# Designing an antibody Fv against a RelE/ParE family toxin

The starting design is an antibody Fv, made of heavy-chain (HC) and light-chain (LC) variable domains. It sits against helices and a strand of its target, a bacterial RelE/ParE family toxin from a type II toxin-antitoxin system. All structures and binding effects here are computed rather than measured, and may be mistaken.

Target sequence: MRPIQKLELVLTDTAKSDLRAIGKFIAKDNPKAASDFMLELVNKLFSLAENGVTGPSRDHVRKNFRGFPYRNRCFYFWSIDNQMVVVRILDGHQDIASQDFPTTYS

Starting design: VH: QVQLKESGPGLVAPSQSLSITCTVSGFSLTSYDVHWVRQPPGKGLEWLGVILDDSSALYNSALMSRVSISKDNSKSQVFLKMKSLQTDDTAMYYCAREPYDSGAGSGTLDYWGQGTSVTVSS VL: QAVVTQESALTTSPGETVTLTCRSSTGAVASVYYANWVQEKPDHLFTGLIGGTSNRIPGVPARFSGSLIGDKAALTITGAQTEDEAIYFCALEFVFTYVFGGGTKLTVL

Modelled complex:
């Protein structure tokens, strides 16, 4: 069995803004559910970075670009230099082509 | 001129509830978030929760069964309520403002109230 | 929940440069958090200094700067003054929520 390639999780400003928007939307009706869901999303992201990631490649946009669907959201990230750089966290029904993705991070 | 001022009961008996009012001036509660922070005697700071510009709230998970935060935008007042107080809830209680920042993360708790002392004792 | 670690105390002299640091138990501060710095002076006088890791709050003297150094957030005071003697709290922000460090007592002699 080969060792799992661990990645350092990095959230861009845009990804953190997406998380704020998700949390704010849920908190209007249920503050506890918002807190629980935000924690669940972040824990899933740490798990993906720790244990390796799977998902459709988006190499036609940028090398090593990936999307991972989770709980009606999709994590969009680069895997580069031993880092999992999350650039967006979007509703799973949003059109990816209409979204701005940062070309720089860090 | 930005100001925040806390007003609370001073002394509360154990198992009773606490109500503190933060009255703000110099900014609109529809444009800024207001946080509640406490400092037990001789100890560091503990974040209690936030009321956001859109009136949603988020709480410290360790305390959220006992804490409620609300506001009245027209009166420029933010309210902290805590139930089931114990002696270890004795602290200075502060409200503090955070500027809204939709994506850059540039805000902090820039302006703080003077704090109000709450002692929980029989 | 993250544990935020700061030096308990530092001593400097007027005119010297001093750097306070802030570390998270969950890993590199820059990976997930925005780091913030708050000053406490006597009589419970709290003021914000730095938000978003490096953004100086308007009205804060230019000698205060925020940065990242390795896996830590840093508050640097370039040319410390006697009135900078205070307690400095690091506060890590994640999605509207804050976790405070224990504070660093800075003595300026």
């Amino acid at each position: 069995m080969r060792p799992i390639q661990k990645l350092e999780l990095v959230l861009t400003d845009t990804a953190k803004s997406d998380l704020r928007a998700i949390g704010k939307f849920i908190a209007k009706d249920n503050p506890k559910a918002a807190s629980d869901f935000m924690l669940e999303l972040v824990n899933k992201l740490f798990s993906l970075a720790e244990n390796g990631v799977t998902g459709p490649s988006r190499d036609h946009v940028r090398k090593n670009f990936r999307g991972f669907p989770y709980r009606n959201r999709c994590f969009y990230f680069w895997s580069i230099d031993n880092q999992m750089v999350v650039v967006r966290i979007l509703d799973g029904h949003q059109d990816i082509a209409s979204q701005d993705f940062p070309t720089t991070y860090s | 001129q930005v100001q925040l001022k806390e007003s609370g009961p001073g002394l509360v008996a154990p198992s009773q509830s606490l109500s503190i009012t933060c009255t703000v001036s110099g900014f609109s509660l529809t444009s800024y978030d207001v946080h509640w922070v406490r400092q037990p005697p001789g100890k560091g700071l503990e974040w209690l929760g936030v009321i956001l510009d859109d009136s949603s709230a988020l709480y410290n998970s360790a305390l959220m069964s006992r804490v409620s935060i609300s506001k009245d935008n027209s009166k420029s007042q933010v309210f902290l309520k805590m139930k089931s107080l114990q002696t270890d809830d004795t602290a200075m209680y502060y409200c503090a403002r955070e500027p809204y920042d939709s994506g850059a993360g540039s805000g902090t708790l820039d302006y703080w109230g003077q704090g109000t002392s709450v002692t929980v004792s029989s | 929940q993250a544990v935020v670690t700061q030096e308990s105390a530092l001593t400097t002299s007027p005119g010297e440069t001093v750097t306070l640091t802030c570390r998270s138990s969950t890993g590199a501060v820059a990976s997930v958090y925005y780091a913030n710095w708050v000053q406490e002076k006597p009589d419970h006088l709290f003021t914000g200094l730095i938000g978003g890791t490096s953004n100086r709050i308007p009205g804060v003297p230019a000698r205060f700067s925020g940065s990242l150094i390795g896996d830590k957030a840093a508050l640097t005071i370039t040319g410390a003054q006697t009135e900078d003697e205070a307690i400095y709290f690091c506060a890590l922000e994640f999605v509207f929520t804050y976790v405070f460090g224990g504070g660093t007592k800075l003595t300026v002699l």

Numbering is sequential along each chain and follows no antibody scheme. CDR-H2 gathers around target Lys24, which forms a salt bridge with HC Asp53. CDR-L3 covers target Leu19 and Val42 and pairs LC Glu93 with target Arg20. CDR-L1 meets the target strand at Leu11, while CDR-H3 reaches target Ser17. Each variant is built on the running best, initially this design.

## LC Tyr34Asp

By the model's reckoning, the LC Tyr34Asp variant is a stronger binder than the starting design. In CDR-L1, the tyrosine hydrogen-bonds to target Asp13 and leans against target Lys16. Aspartate trades these contacts for a salt bridge with that lysine, so either its charge or its smaller size could be helping. The change is carried forward.

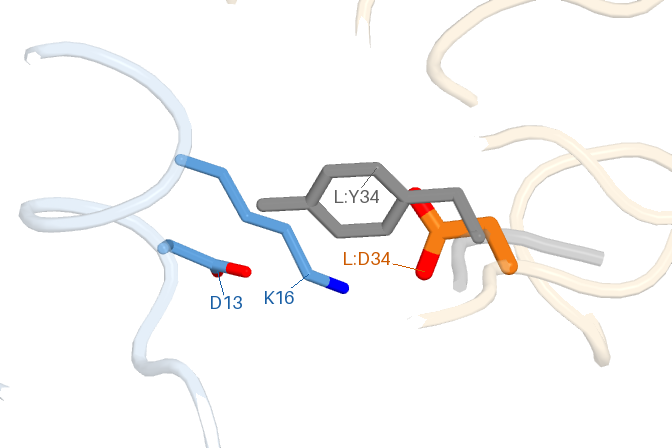
LC Tyr34Asp, with the old side chain in gray, the new one in orange, and target Asp13 and Lys16 in blue. Here and below, any dashes link polar atoms that lie close in one sampled model; a bond that most other predictions lack is treated as absent in the text.

## HC Ser56Gly and LC Ser31Asn

According to the structural model, HC Ser56Gly with LC Ser31Asn increases binding. LC Asn31 keeps the backbone pairing with target Leu11 and gives up a hydrogen bond to the target Leu9 backbone. Its longer side chain instead hydrogen-bonds to target Glu8 and rests against target Val10.

In CDR-H2, glycine only grazes target Ala27, but neighboring HC Ala57 gains a backbone hydrogen bond to that residue, and HC Leu58 settles against it. Glycine may let the loop lie closer, though neither change can be credited separately. Both are kept.

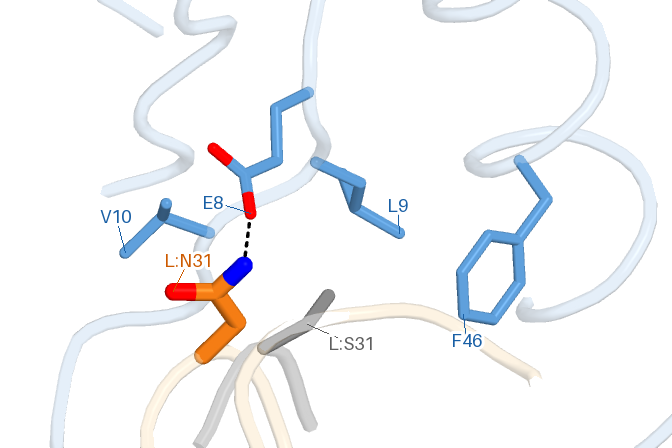
LC Ser31Asn beside target Glu8, Leu9, Val10 and Phe46.

## HC Leu58Tyr and HC Tyr59Phe

Compared with the running best, the binder carrying HC Leu58Tyr and Tyr59Phe shows a predicted loss of affinity. In CDR-H2, Phe59 preserves the old contacts. HC Tyr58 reaches beyond target Ala27 and Ala34 to Ser35 and Met38, and hydrogen-bonds to the target Gly23 backbone. However, HC Ala57 loses its backbone bond and HC Leu52 leaves target Lys24, suggesting that the bulky ring displaces the loop. Neither change is kept.

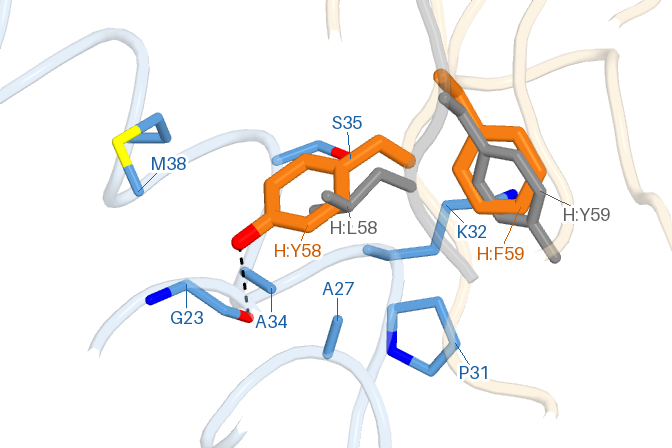
HC Leu58Tyr and Tyr59Phe among target Gly23, Ala27, Pro31, Lys32, Ala34, Ser35 and Met38.

## LC Phe96Tyr

LC Phe96Tyr seems to leave predicted affinity intact. Either ring at this CDR-L3 position lies against target Arg20 and Lys24, whose long side chains offer a partly nonpolar surface. The added hydroxyl finds no steady partner, and phenylalanine stays.

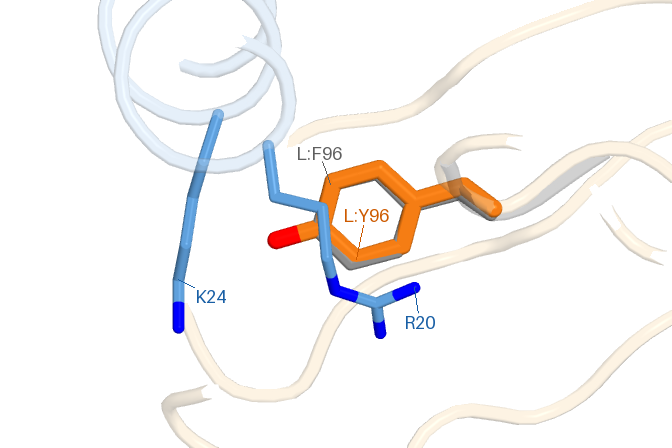
LC Phe96Tyr with target Arg20 and Lys24.

## LC Asp34Asn

The model rates the LC Asp34Asn variant about as good a binder as the running best. The neutral amide loses the salt bridge to target Lys16, while HC Ala104 picks up contact with that lysine. The earlier gain may therefore owe more to removing tyrosine than to adding charge. Aspartate is retained.

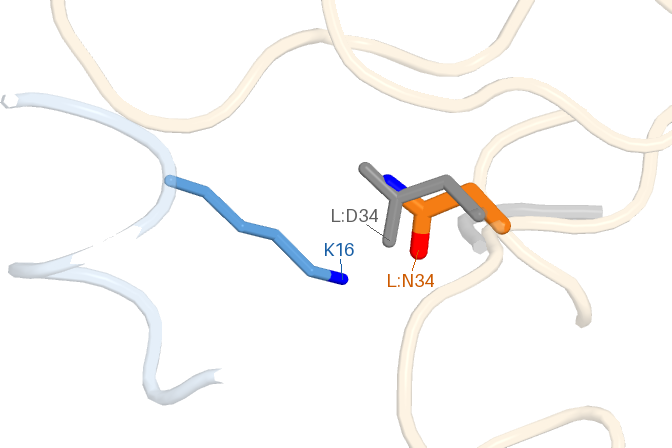
LC Asp34Asn near target Lys16.

## HC Tyr59Phe

According to the structural model, HC Tyr59Phe alone leaves binding essentially unaffected. The ring still meets target Pro31 and Lys32, and the bond to target Ser35 uses the binder's backbone, so needs no hydroxyl. The LC Asp34 salt bridge drops out without evident cost. The change is not kept, but it points to HC Leu58Tyr as the likely liability in the earlier pair.

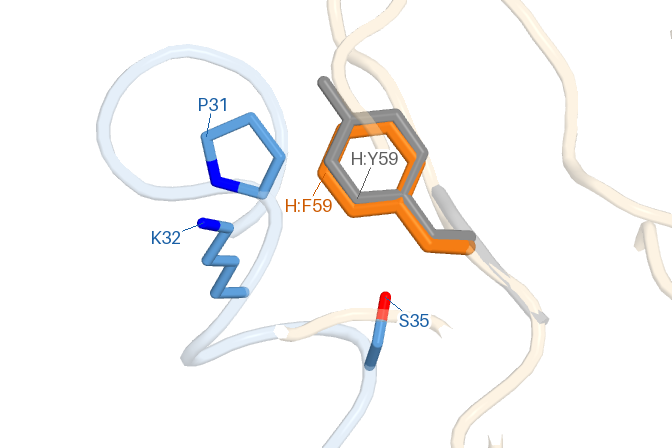
HC Tyr59Phe with target Pro31, Lys32 and Ser35.

## HC Tyr59Phe and HC Ala104Gly

Against the running best, the binder carrying HC Tyr59Phe and Ala104Gly shows no clear change in computed affinity. HC Phe59 again keeps the tyrosine's contacts. In CDR-H3, the alanine has no lasting contact to lose, and glycine merely brushes target Asp13 and Arg20. Both changes are set aside.

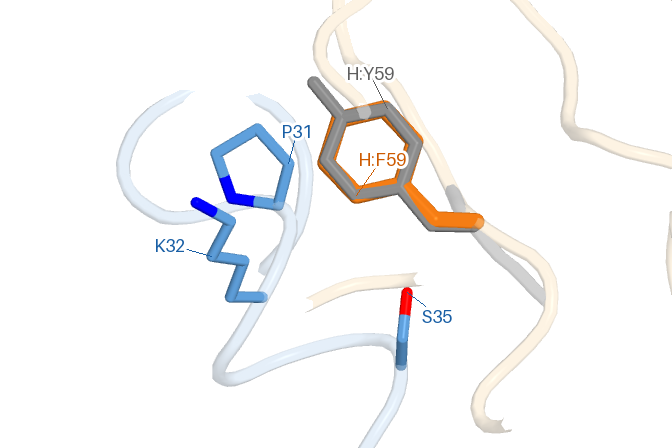
HC Tyr59Phe beside target Pro31, Lys32 and Ser35.

## HC Gly105Leu and LC Phe96Tyr

HC Gly105Leu with LC Phe96Tyr appears to preserve modelled affinity. Neither glycine nor leucine engages the target from this CDR-H3 position, and LC Tyr96 keeps the ring contacts. A salt bridge appears between HC Glu98 and target Arg20 without evident benefit. The running best stands.

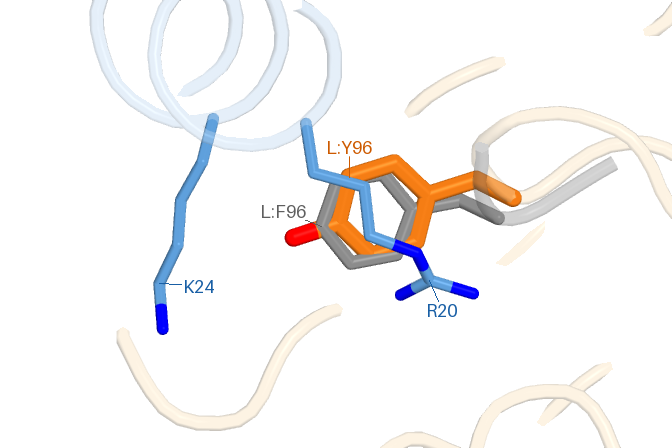
LC Phe96Tyr next to target Arg20 and Lys24.

## HC Ala57Thr and HC Tyr59Glu

By the model's reckoning, the variant with HC Ala57Thr and Tyr59Glu is a weaker binder than the running best. Threonine retains alanine's contacts. Glutamate keeps the backbone bond to target Ser35 but loses the ring's contacts with target Pro31 and Lys32, forming no salt bridge in return. HC Met64 also leaves target Asp36. Lost aromatic surface is a plausible cause, though threonine may contribute. Both changes are dropped.

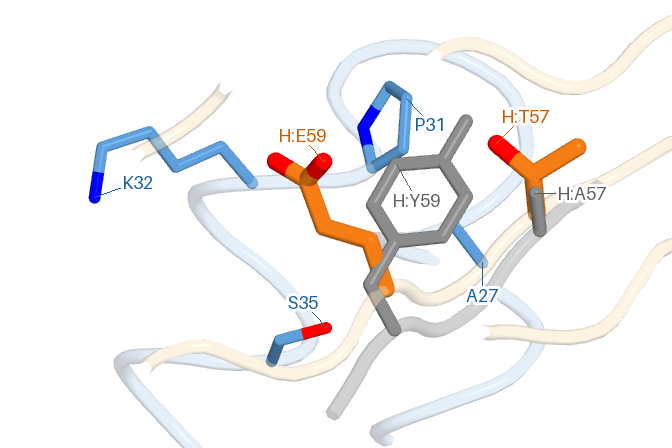
HC Tyr59Glu and Ala57Thr with target Ala27, Pro31, Lys32 and Ser35.

## HC Asp54Asn and LC Phe96Tyr

In the structural model, HC Asp54Asn with LC Phe96Tyr leaves binding much the same. The CDR-H2 asparagine stays against target Lys24 and adds a hydrogen bond to its backbone, while LC Tyr96 keeps the ring contacts. The new bond may simply replace one to water. Neither change is adopted.

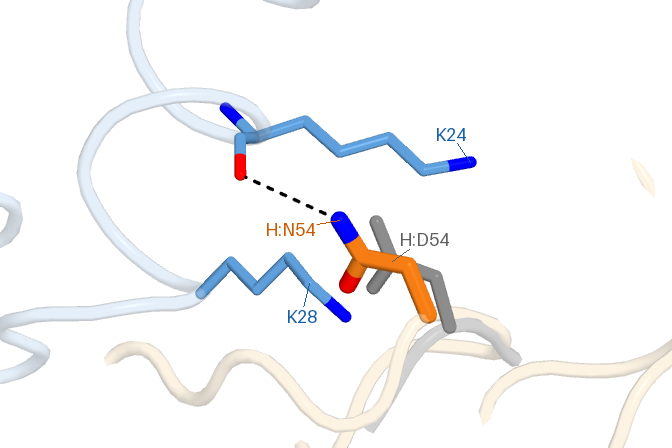
HC Asp54Asn near target Lys24 and Lys28.

## LC Glu93Leu and LC Phe96Tyr

Relative to the running best, the binder carrying LC Glu93Leu and Phe96Tyr shows about the same predicted affinity. Leucine gives up the salt bridge to target Arg20. LC Tyr96 leaves target Lys24 but hydrogen-bonds to the arginine's backbone, and the LC Val95 backbone also bonds to that arginine. These bonds may compensate, or the bridge may matter little. The pair is not kept.

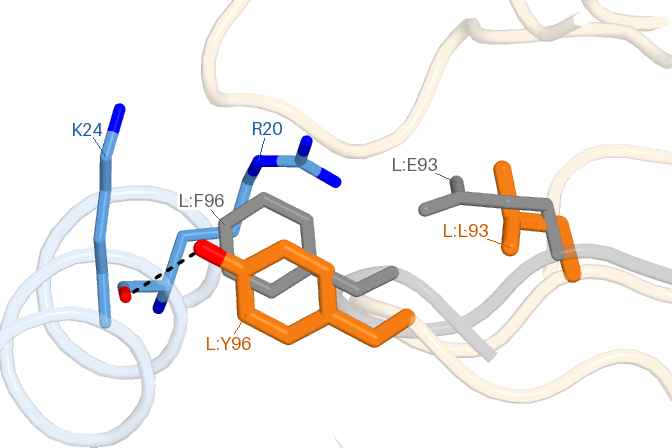
LC Phe96Tyr and Glu93Leu with target Arg20 and Lys24.

## HC Ala57Leu and HC Asp101Tyr

HC Ala57Leu with HC Asp101Tyr seems to diminish predicted affinity. Leucine keeps alanine's contacts with target Ala27 and Pro31, and the CDR-H3 tyrosine, replacing an unengaged aspartate, only skims target Arg20. These local contacts do not explain the loss. Elsewhere, HC Tyr59 leaves target Lys32 and LC Phe94 leaves target Leu11, so added bulk may shift the fit. Both changes are discarded.

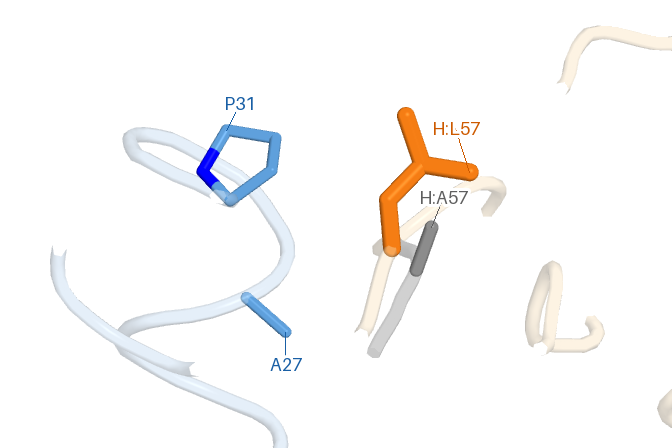
HC Ala57Leu beside target Ala27 and Pro31.

## HC Tyr59Phe and LC Phe96Tyr

By the model's estimate, the variant combining HC Tyr59Phe and LC Phe96Tyr binds about as well as the running best. Both rings keep their target partners, consistent with aromatic surface mattering more than a hydroxyl at either site. The running best is unchanged.

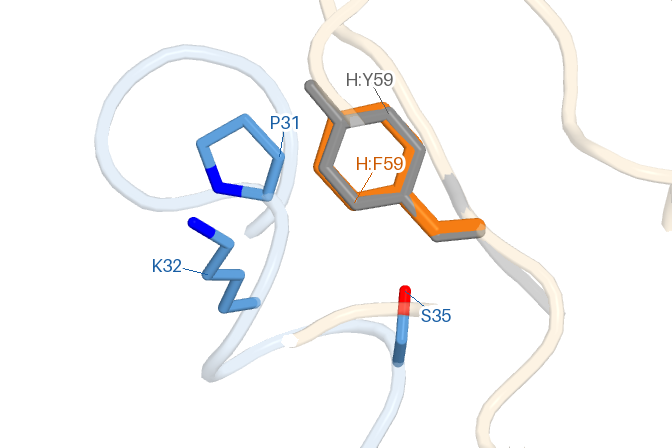
HC Tyr59Phe alongside target Pro31, Lys32 and Ser35.

## HC Asp53Glu and LC Phe94Leu

According to the structural model, HC Asp53Glu with LC Phe94Leu increases binding. In CDR-H2, glutamate keeps the salt bridge to target Lys24, and adjacent HC Asp54 gains contact with target Lys28. In CDR-L3, leucine stays on target Val42 but exchanges target Leu11 and Leu19 for Lys16. A longer acid may reach its partner more comfortably, or a smaller hydrophobe may seat better; their effects are not separated. Both are carried forward.

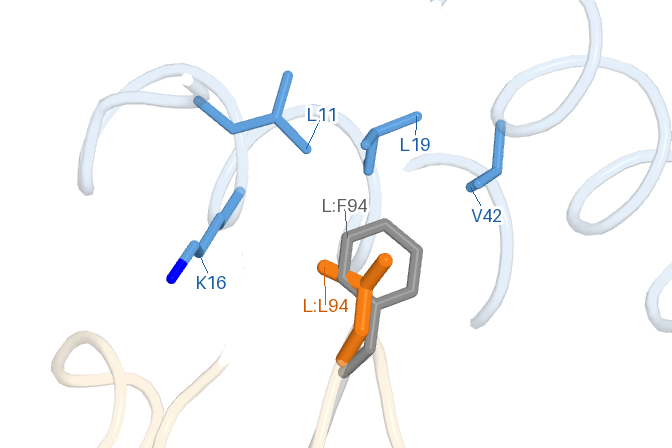
LC Phe94Leu among target Leu11, Lys16, Leu19 and Val42.

## HC Ser102Tyr

Compared with the new running best, the binder carrying HC Ser102Tyr shows no appreciable change in predicted affinity. The CDR-H3 serine makes only glancing contact with target Ser17, and tyrosine finds no steady partner, so little seems to be at stake. Serine stays.

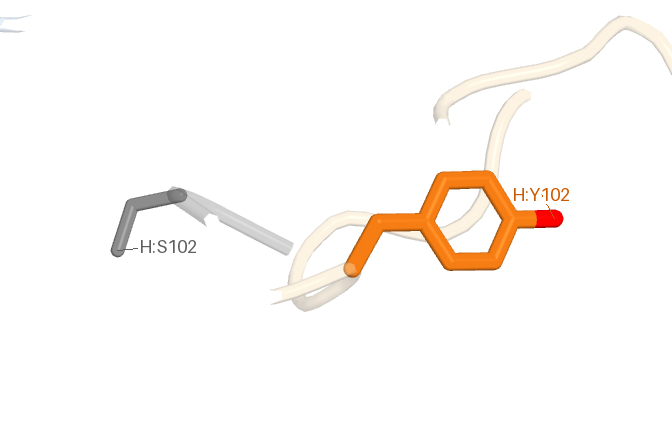
HC Ser102Tyr, with the old binder laid onto the new pose and no target residue close enough to draw.

## HC Gly56Glu and LC Phe96Glu

HC Gly56Glu with LC Phe96Glu is expected to diminish affinity. LC Glu96 forms a salt bridge with target Arg20 but loses the ring's contact with target Lys24. HC Glu56 presses against target Ala27 and Lys28, and the HC Ala57 backbone bond disappears. Crowding of CDR-H2, loss of the ring, or both could outweigh the added charge pairing. Neither change is kept.

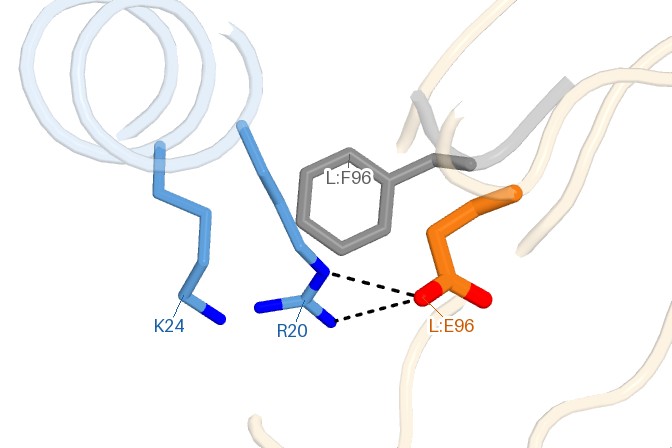
LC Phe96Glu with target Arg20 and Lys24.

## The final design

The best design overall carries HC Asp53Glu and Ser56Gly with LC Ser31Asn, Tyr34Asp and Phe94Leu. It is predicted to bind far better than the starting design, and its interface is modelled with confidence.

Final sequence: VH: QVQLKESGPGLVAPSQSLSITCTVSGFSLTSYDVHWVRQPPGKGLEWLGVILEDSGALYNSALMSRVSISKDNSKSQVFLKMKSLQTDDTAMYYCAREPYDSGAGSGTLDYWGQGTSVTVSS VL: QAVVTQESALTTSPGETVTLTCRSSTGAVANVYDANWVQEKPDHLFTGLIGGTSNRIPGVPARFSGSLIGDKAALTITGAQTEDEAIYFCALELVFTYVFGGGTKLTVL

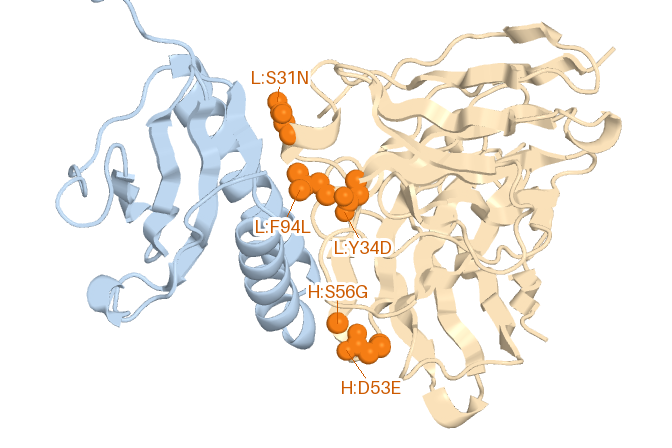
The final complex, with the target in pale blue, the binder in pale orange, and side chains that differ from the start as orange spheres.

## What this target wants from a binder

The predictions favor a CDR-H2 that lies close to the target helices, with HC Gly56 and Ala57 beside target Ala27, leucine at HC 58, and an aromatic ring at HC 59 against target Pro31 and Lys32. An acid at HC 53 pairs with target Lys24.

On the light chain, they favor Asn31 along the target strand and a small polar residue, Asp or Asn, at LC 34. Nonpolar LC Val32, Leu94 and Val95 cover target Phe46, Val42 and Leu19, respectively, while Phe or Tyr at LC 96 spans target Arg20 and Lys24. The preferences at HC 53 and 56 and LC 31 and 94 rest on paired changes.

With the same caution about pairs, the predictions argue against enlarging HC 56 to 58, or replacing the rings at HC 59 and LC 96 with glutamate. The CDR-H3 changes tried bring no predicted gain. Although this site is rich in lysine and arginine, close fit and backbone hydrogen bonds appear to serve a binder better than extra negative charge.